Researcher: The target is a putative toxin-antitoxin system toxin component, PIN family, from Casimicrobium huifangae.

Target sequence: MSSALKRIVFDTSTLVGVLLYPRSAHAQAFRDAIARHQAVASTETMHELVEVLSRPKFDRYRAAADRAEFVRRYAGAVQMVAVIETVNDCRDSKDNKFLALALAAKASAIISSDDDLLVLNPYRDIKVMELAAFAAKSATER

Starting binder: DIIQFLFRAFIELLVARFEFRSKVHDNDDDGDDDDDDMIKKIDKLLKKLMKLFKKYEKKQAEEAKQ

Modelled complex:
Amino acid sequence: MSSALKRIVFDTSTLVGVLLYPRSAHAQAFRDAIARHQAVASTETMHELVEVLSRPKFDRYRAAADRAEFVRRYAGAVQMVAVIETVNDCRDSKDNKFLALALAAKASAIISSDDDLLVLNPYRDIKVMELAAFAAKSATER
Amino acid sequence: DIIQFLFRAFIELLVARFEFRSKVHDNDDDGDDDDDDMIKKIDKLLKKLMKLFKKYEKKQAEEAKQ
Repeated sequence: MSSALKRIVFDTSTLVGVLLYPRSAHAQAFRDAIARHQAVASTETMHELVEVLSRPKFDRYRAAADRAEFVRRYAGAVQMVAVIETVNDCRDSKDNKFLALALAAKASAIISSDDDLLVLNPYRDIKVMELAAFAAKSATER
Repeated sequence: DIIQFLFRAFIELLVARFEFRSKVHDNDDDGDDDDDDMIKKIDKLLKKLMKLFKKYEKKQAEEAKQ
């Protein structure tokens, strides 16, 4: 059954970690996950990613051009999903966009290291877990 | 298809705004009025693009409920 592509939501902090530490095990797990599954995004999640990566504190770690290229590559890899319905289940209201995206996309997982999201696992049958845990589960389910 | 096109345009405009602001921020001395004009123009385009996104997102989501 090669047609059952799983859809995965990545929160912003997970993506920032990949950008800042591209040779890390975290970044390798991300590249493996995005190669085997379909990352999804909405206009709201991409707006947050670019807003976060535009902050000057990242200038000393990665040039603006490298951060822009990262955003472009990620945007090229994701499937955009229309998100009409909102939710209010996360105590940090900024994180509700990831829950709403996951519901609209019928995602299998939300990848996050944010405790406000992780505490919700499982969110209506959607796994909420860190990238390392997702990578470990994918290896055993093969 | 139209939503994916608008999405890519949205991303390029966000990145252009980011790259422009990063370049201007490194130069601390002047250009505030000219720089603000360019940022304001980009922000106006982003607002228009977001309106289009919401219009077509609603239409696509309504079709998907069938």

All structures and binding effects here come from computation, not measurement. What does F18L do in the first trial?

Modeller: The predicted effect is positive, making this the current lead. In the binder's first helix, F18 lies against the target's L53, S54, A64, R67 and A68. Leucine keeps L53 and R67 and reaches V50, so its branched side chain may fit this hydrophobic patch better than a flat ring.

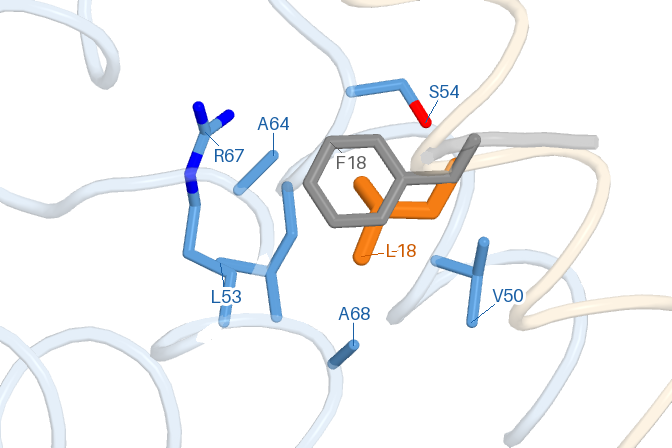
F18L beside the target's V50, L53 and R67, with the old side chain gray, the new one orange and target residues blue. In every panel, a dashed line is a polar contact in that particular model; a bond that most other predictions lack is treated as absent in the text.

Researcher: And E57R, in the second helix?

Modeller: The predicted effect is neutral, so E57 stays. Arginine keeps the contact with the target's A82 and adds I84, but neither nonpolar residue offers a charged partner.

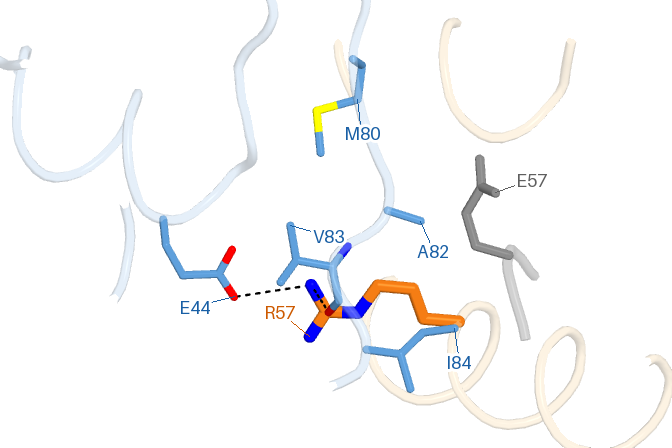
E57R near the target's A82 and I84.

Researcher: What about L18H+E19Q?

Modeller: Together they have a negative predicted effect. H18 hydrogen-bonds to the target's S54 and the backbone of A64 but gives up V50, L53 and R67, while Q19 only grazes A68. The polar bonds may not repay the lost hydrophobic contact, though neither substitution is isolated.

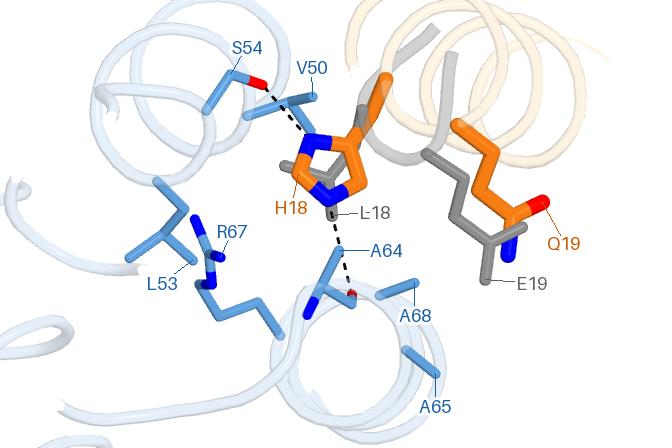
L18H+E19Q with the target's V50, L53, S54, A64 and A68.

Researcher: How does F7Y+V15T fare?

Modeller: It makes little predicted difference and is set aside. Y7 keeps the target's M80 and trades A75 for T43. T15 retains V71 and R72 but leaves A68. The binder's E12 also loses its salt bridge to the target's R72, without a net penalty.

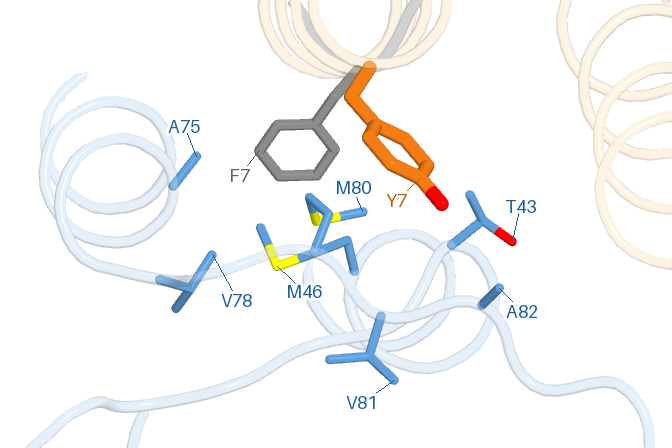
F7Y among the target's T43, A75 and M80.

Researcher: Next is L14Y+E57V.

Modeller: Here the predicted effect is negative. L14 sits against the target's M46, H47 and V50, whereas tyrosine keeps only V50 and reaches toward V71. V57 still meets A82. The ring may be too bulky for leucine's place, but the second substitution could contribute.

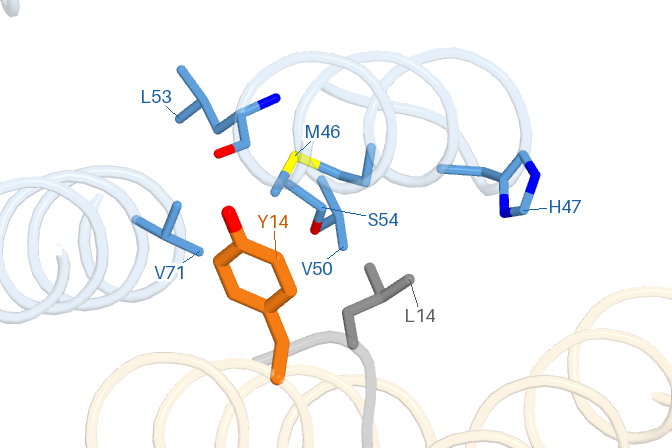
L14Y with the target's M46, H47, V50 and V71.

Researcher: What happens with H25R?

Modeller: Its predicted effect is positive, and it joins the current lead. Histidine, late in the first helix, scarcely reaches the target's P56 and D59. Arginine rests against P56, forms a salt bridge with D59 and hydrogen-bonds to the backbone of S54. Its length and charge appear to outweigh the nearby like charge of the target's R67.

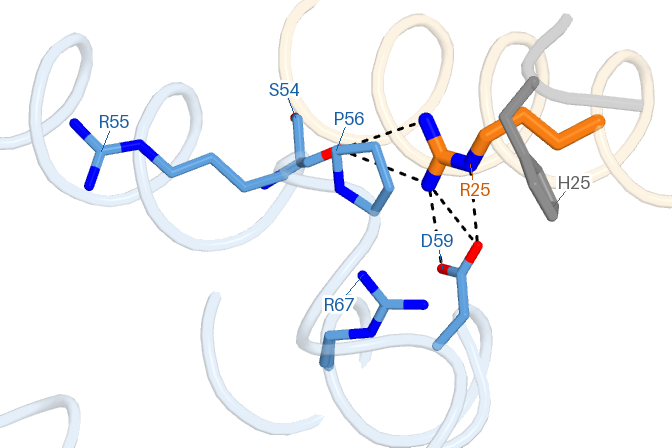
H25R beside the target's S54, P56, D59 and R67.

Researcher: And F7W+F53I, one in each helix?

Modeller: The pair has a positive predicted effect, and both are carried forward. W7 leaves the target's A75 and spreads along the M80, V81 and A82 loop. I53 keeps T43 but withdraws from M80 and A82. The smaller residue may make room for the larger, so neither gets the credit alone.

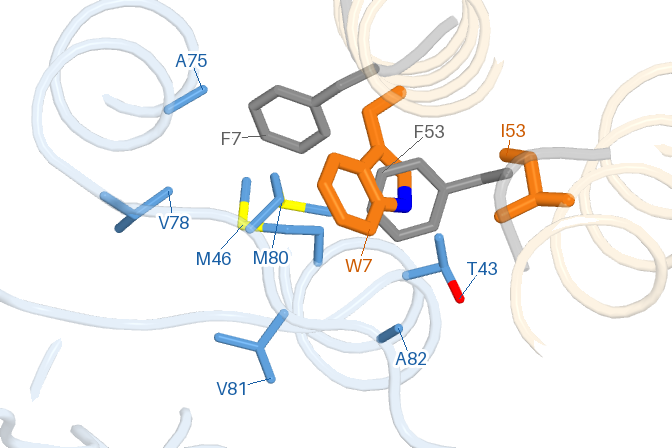
F7W+F53I with the target's T43, M80, V81 and A82.

Researcher: What does S22F+I53Y+K58F do?

Modeller: The predicted effect is strongly negative. F22 keeps the target's A64 and brings a nonpolar ring against charged D59, while F58 loses lysine's contact with I84. Y53 reaches M80 and A82, and the binder's W7 shifts from V81 and A82 toward S42, T43 and M46. Crowding between those rings is one possible cause.

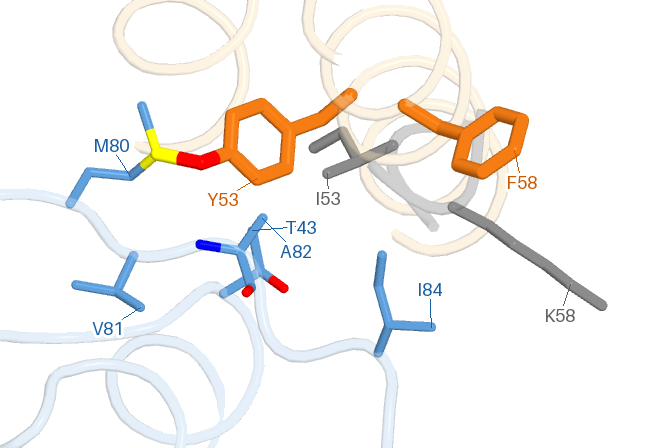
I53Y and K58F with the target's T43, M80, A82 and I84.

Researcher: How about A16Q?

Modeller: The prediction is essentially unchanged, and A16 stays. Neither side chain at this first-helix position has a lasting contact with the target.

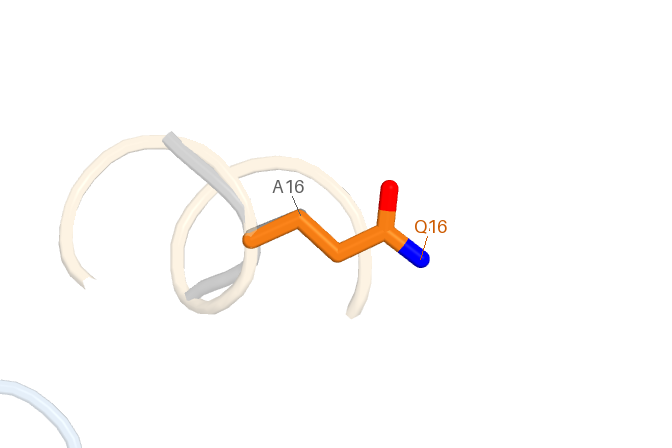
A16Q, with no target residue close enough to draw.

Researcher: Then W7Q+E19V+D43N?

Modeller: This set becomes the current lead, with a positive predicted effect. Q7 keeps only the target's M80. V19 gives up glutamate's salt bridge to R72 and just brushes A64 and A68, and binder position 43 stays off the interface. Meanwhile the binder's V15 regains the target's A68 and V71 but leaves R72, which E12 now lies against. These contacts don't clearly explain the gain.

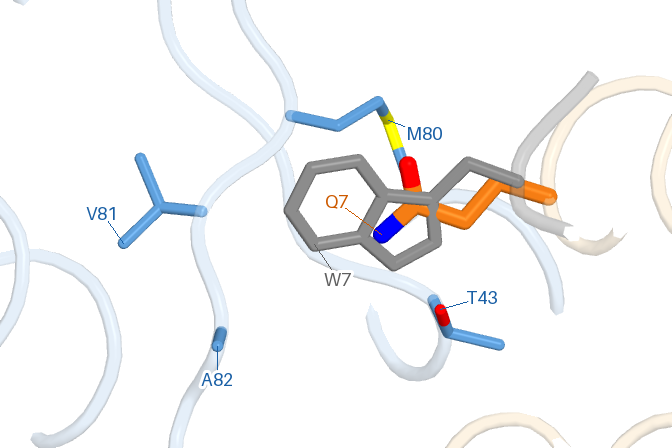
W7Q near the target's M80, V81 and A82.

Researcher: What comes of K41R?

Modeller: A neutral predicted effect, so K41 remains. The swap preserves a positive charge in the second helix, where neither residue engages the target.

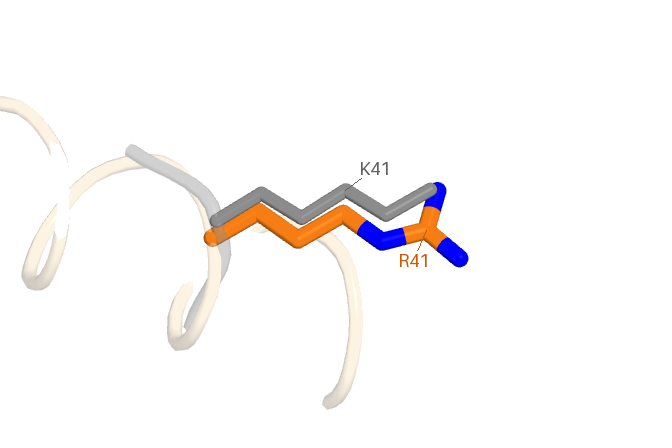
K41R, with no target residue within drawing range.

Researcher: And F10Y+M50L+Q60E?

Modeller: The predicted effect is negligible, and none is kept. Y10 covers the target's T43 and H47 as phenylalanine does. L50 has only a faint version of methionine's contact with T43, and binder position 60 stays clear of the target.

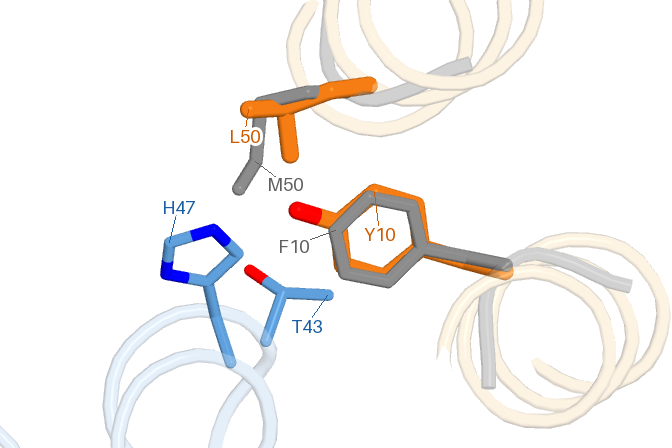
F10Y and M50L beside the target's T43 and H47.

Researcher: How does Q4L+V15A+D26N compare?

Modeller: It is predicted to be level with the current lead, which stands. A15 keeps the target's A68 but loses V71, N26 gains a hydrogen bond to D59, and binder position 4 has no steady partner either way. The changes may offset each other or simply matter little.

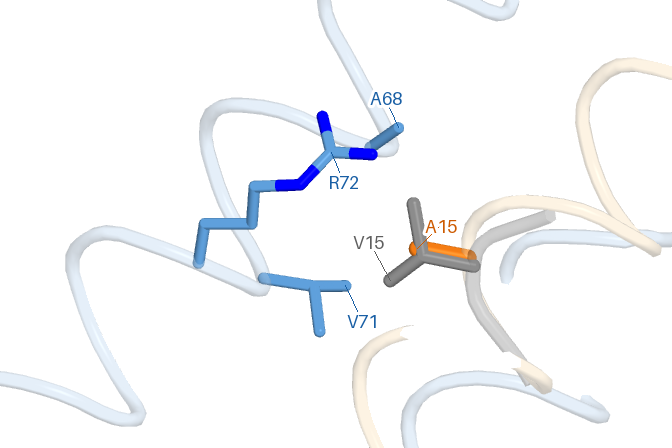
V15A with the target's A68, V71 and R72.

Researcher: What about R8N+D30S+L45I?

Modeller: Their predicted effect is neutral, and they are dropped. These binder positions, in the first helix, connecting loop and second helix respectively, make no sustained target contact before or after.

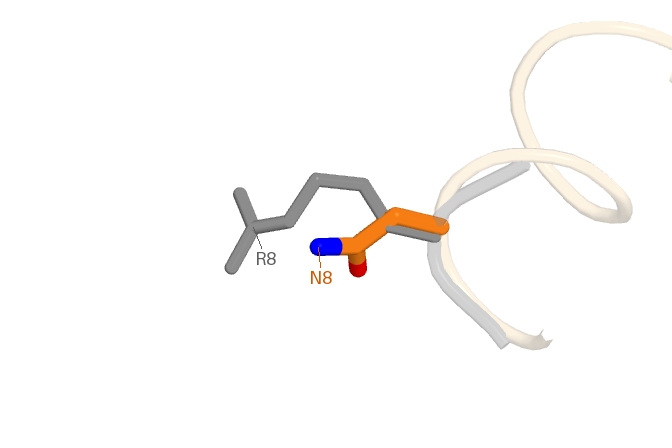
R8N, with no target residue near enough to show.

Researcher: And V15A+M50L?

Modeller: The prediction hardly moves, so the current lead holds. Alanine replaces valine's contacts with the target's A68 and V71 with glancing ones to V50, A68 and R72, and L50 only skims T43. That suggests neither binder position carries much of the interface.

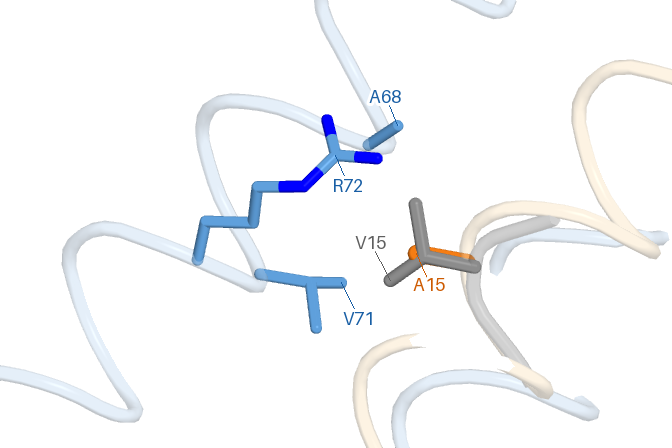
V15A near the target's A68, V71 and R72.

Researcher: What does F10Y do alone?

Modeller: It has no appreciable predicted effect, and F10 stays. Tyrosine keeps the target's T43 and exchanges close contact with H47 for a hydrogen bond to it. Either ring seems to serve.

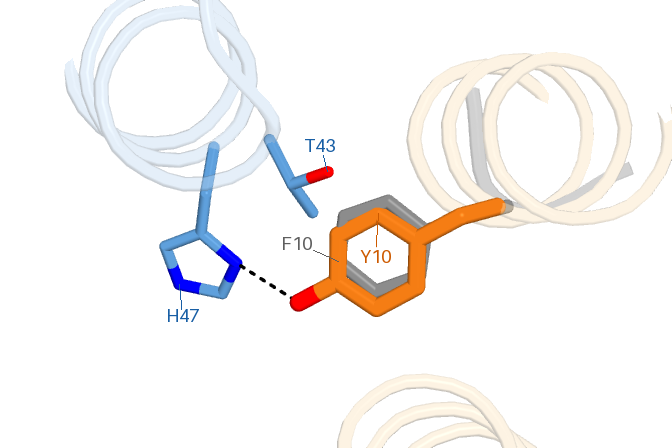
F10Y beside the target's T43 and H47.

Researcher: Next, E12W+L18Y.

Modeller: The predicted effect of that pair is negative. W12 loses glutamate's salt bridge to the target's R72 and finds no replacement. Y18 hydrogen-bonds to R67 and adds A68 but leaves V50 and L53. Either loss could be responsible.

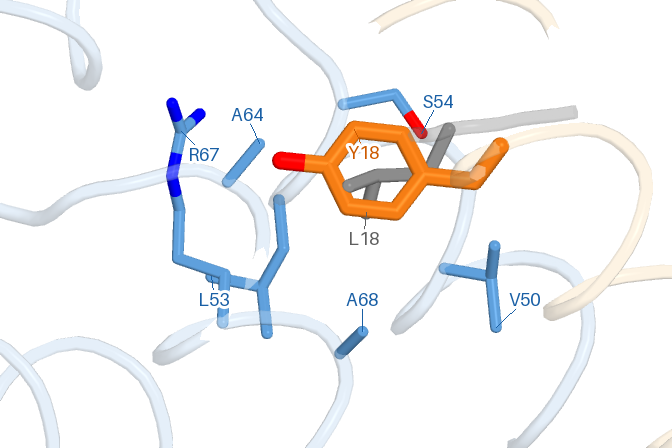
L18Y among the target's V50, L53, R67 and A68.

Researcher: And L18Q?

Modeller: Negative, in the prediction. Glutamine keeps only the target's S54, abandoning V50, L53, A64 and R67. This isolates binder position 18 and supports the inference that it needs a well-fitting hydrophobic side chain. Of the residues tried there, only leucine reaches V50.

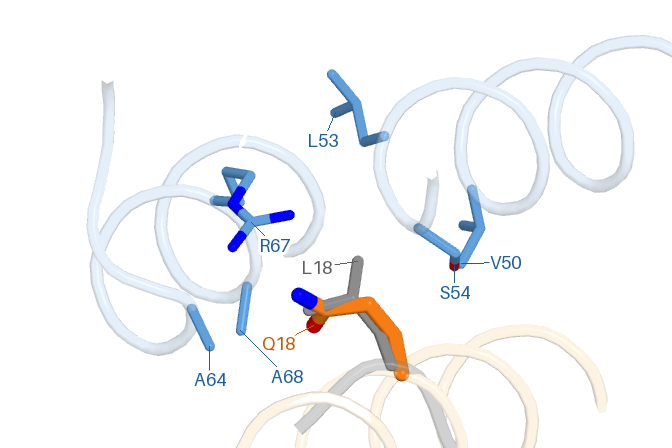
L18Q with the target's V50, L53, S54, A64 and R67.

Researcher: What about E12Y+R25K+E57H?

Modeller: They have a large negative predicted effect. Y12 loses the target's R72, while H57 keeps A82 and adds I84. K25 stays positively charged but loses the D59 salt bridge and the S54 backbone bond, and hardly reaches P56. Lysine may lack the reach and hydrogen-bonding spread of arginine, though the blame cannot be separated.

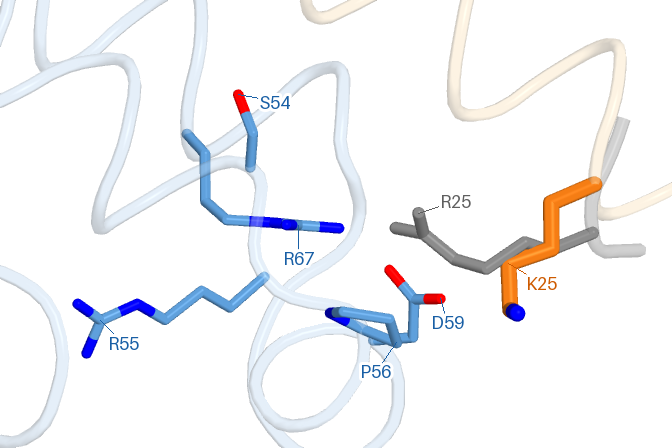
R25K beside the target's S54, P56 and D59.

Researcher: Which design is best overall?

Modeller: The current lead, which differs from the start by F7Q+F18L+E19V+H25R+D43N+F53I. It is predicted to be far better than the start, with a confidently modelled interface.

Final binder: DIIQFLQRAFIELLVARLVFRSKVRDNDDDGDDDDDDMIKKINKLLKKLMKLIKKYEKKQAEEAKQ

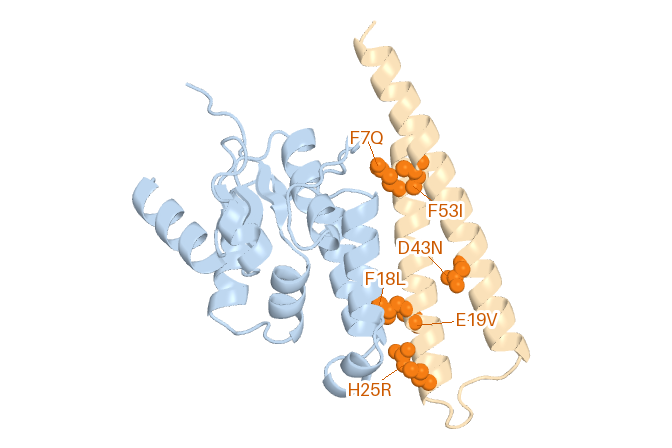
The whole final complex, with the target pale blue, the binder pale orange and side chains that differ from the start as orange spheres.

Researcher: So what does this target want from a binder?

Modeller: The predictions favor a hydrophobic stripe along the binder's first helix: an aromatic ring at 10 against the target's T43 and H47, I11 against M46 and A75, L14 against H47 and V50, and above all L18 against V50 and L53. They also favor arginine at 25, engaging the target's D59 and S54 backbone.

The modelled interface includes salt bridges from binder E12, R17 and K54 to target R72, E51 and E44, respectively, though their individual worth is unproven. Binder position 7 meets the target's M80 with either a ring or glutamine, 15 and 50 tolerate substitution, and changes solely off the interface make little difference.

The predictions argue against polar or aromatic replacements for binder L18. Less certainly, because these came in combinations, they disfavor rings at 12 or 14, lysine at 25, and adding rings at 22, 53 and 58 together.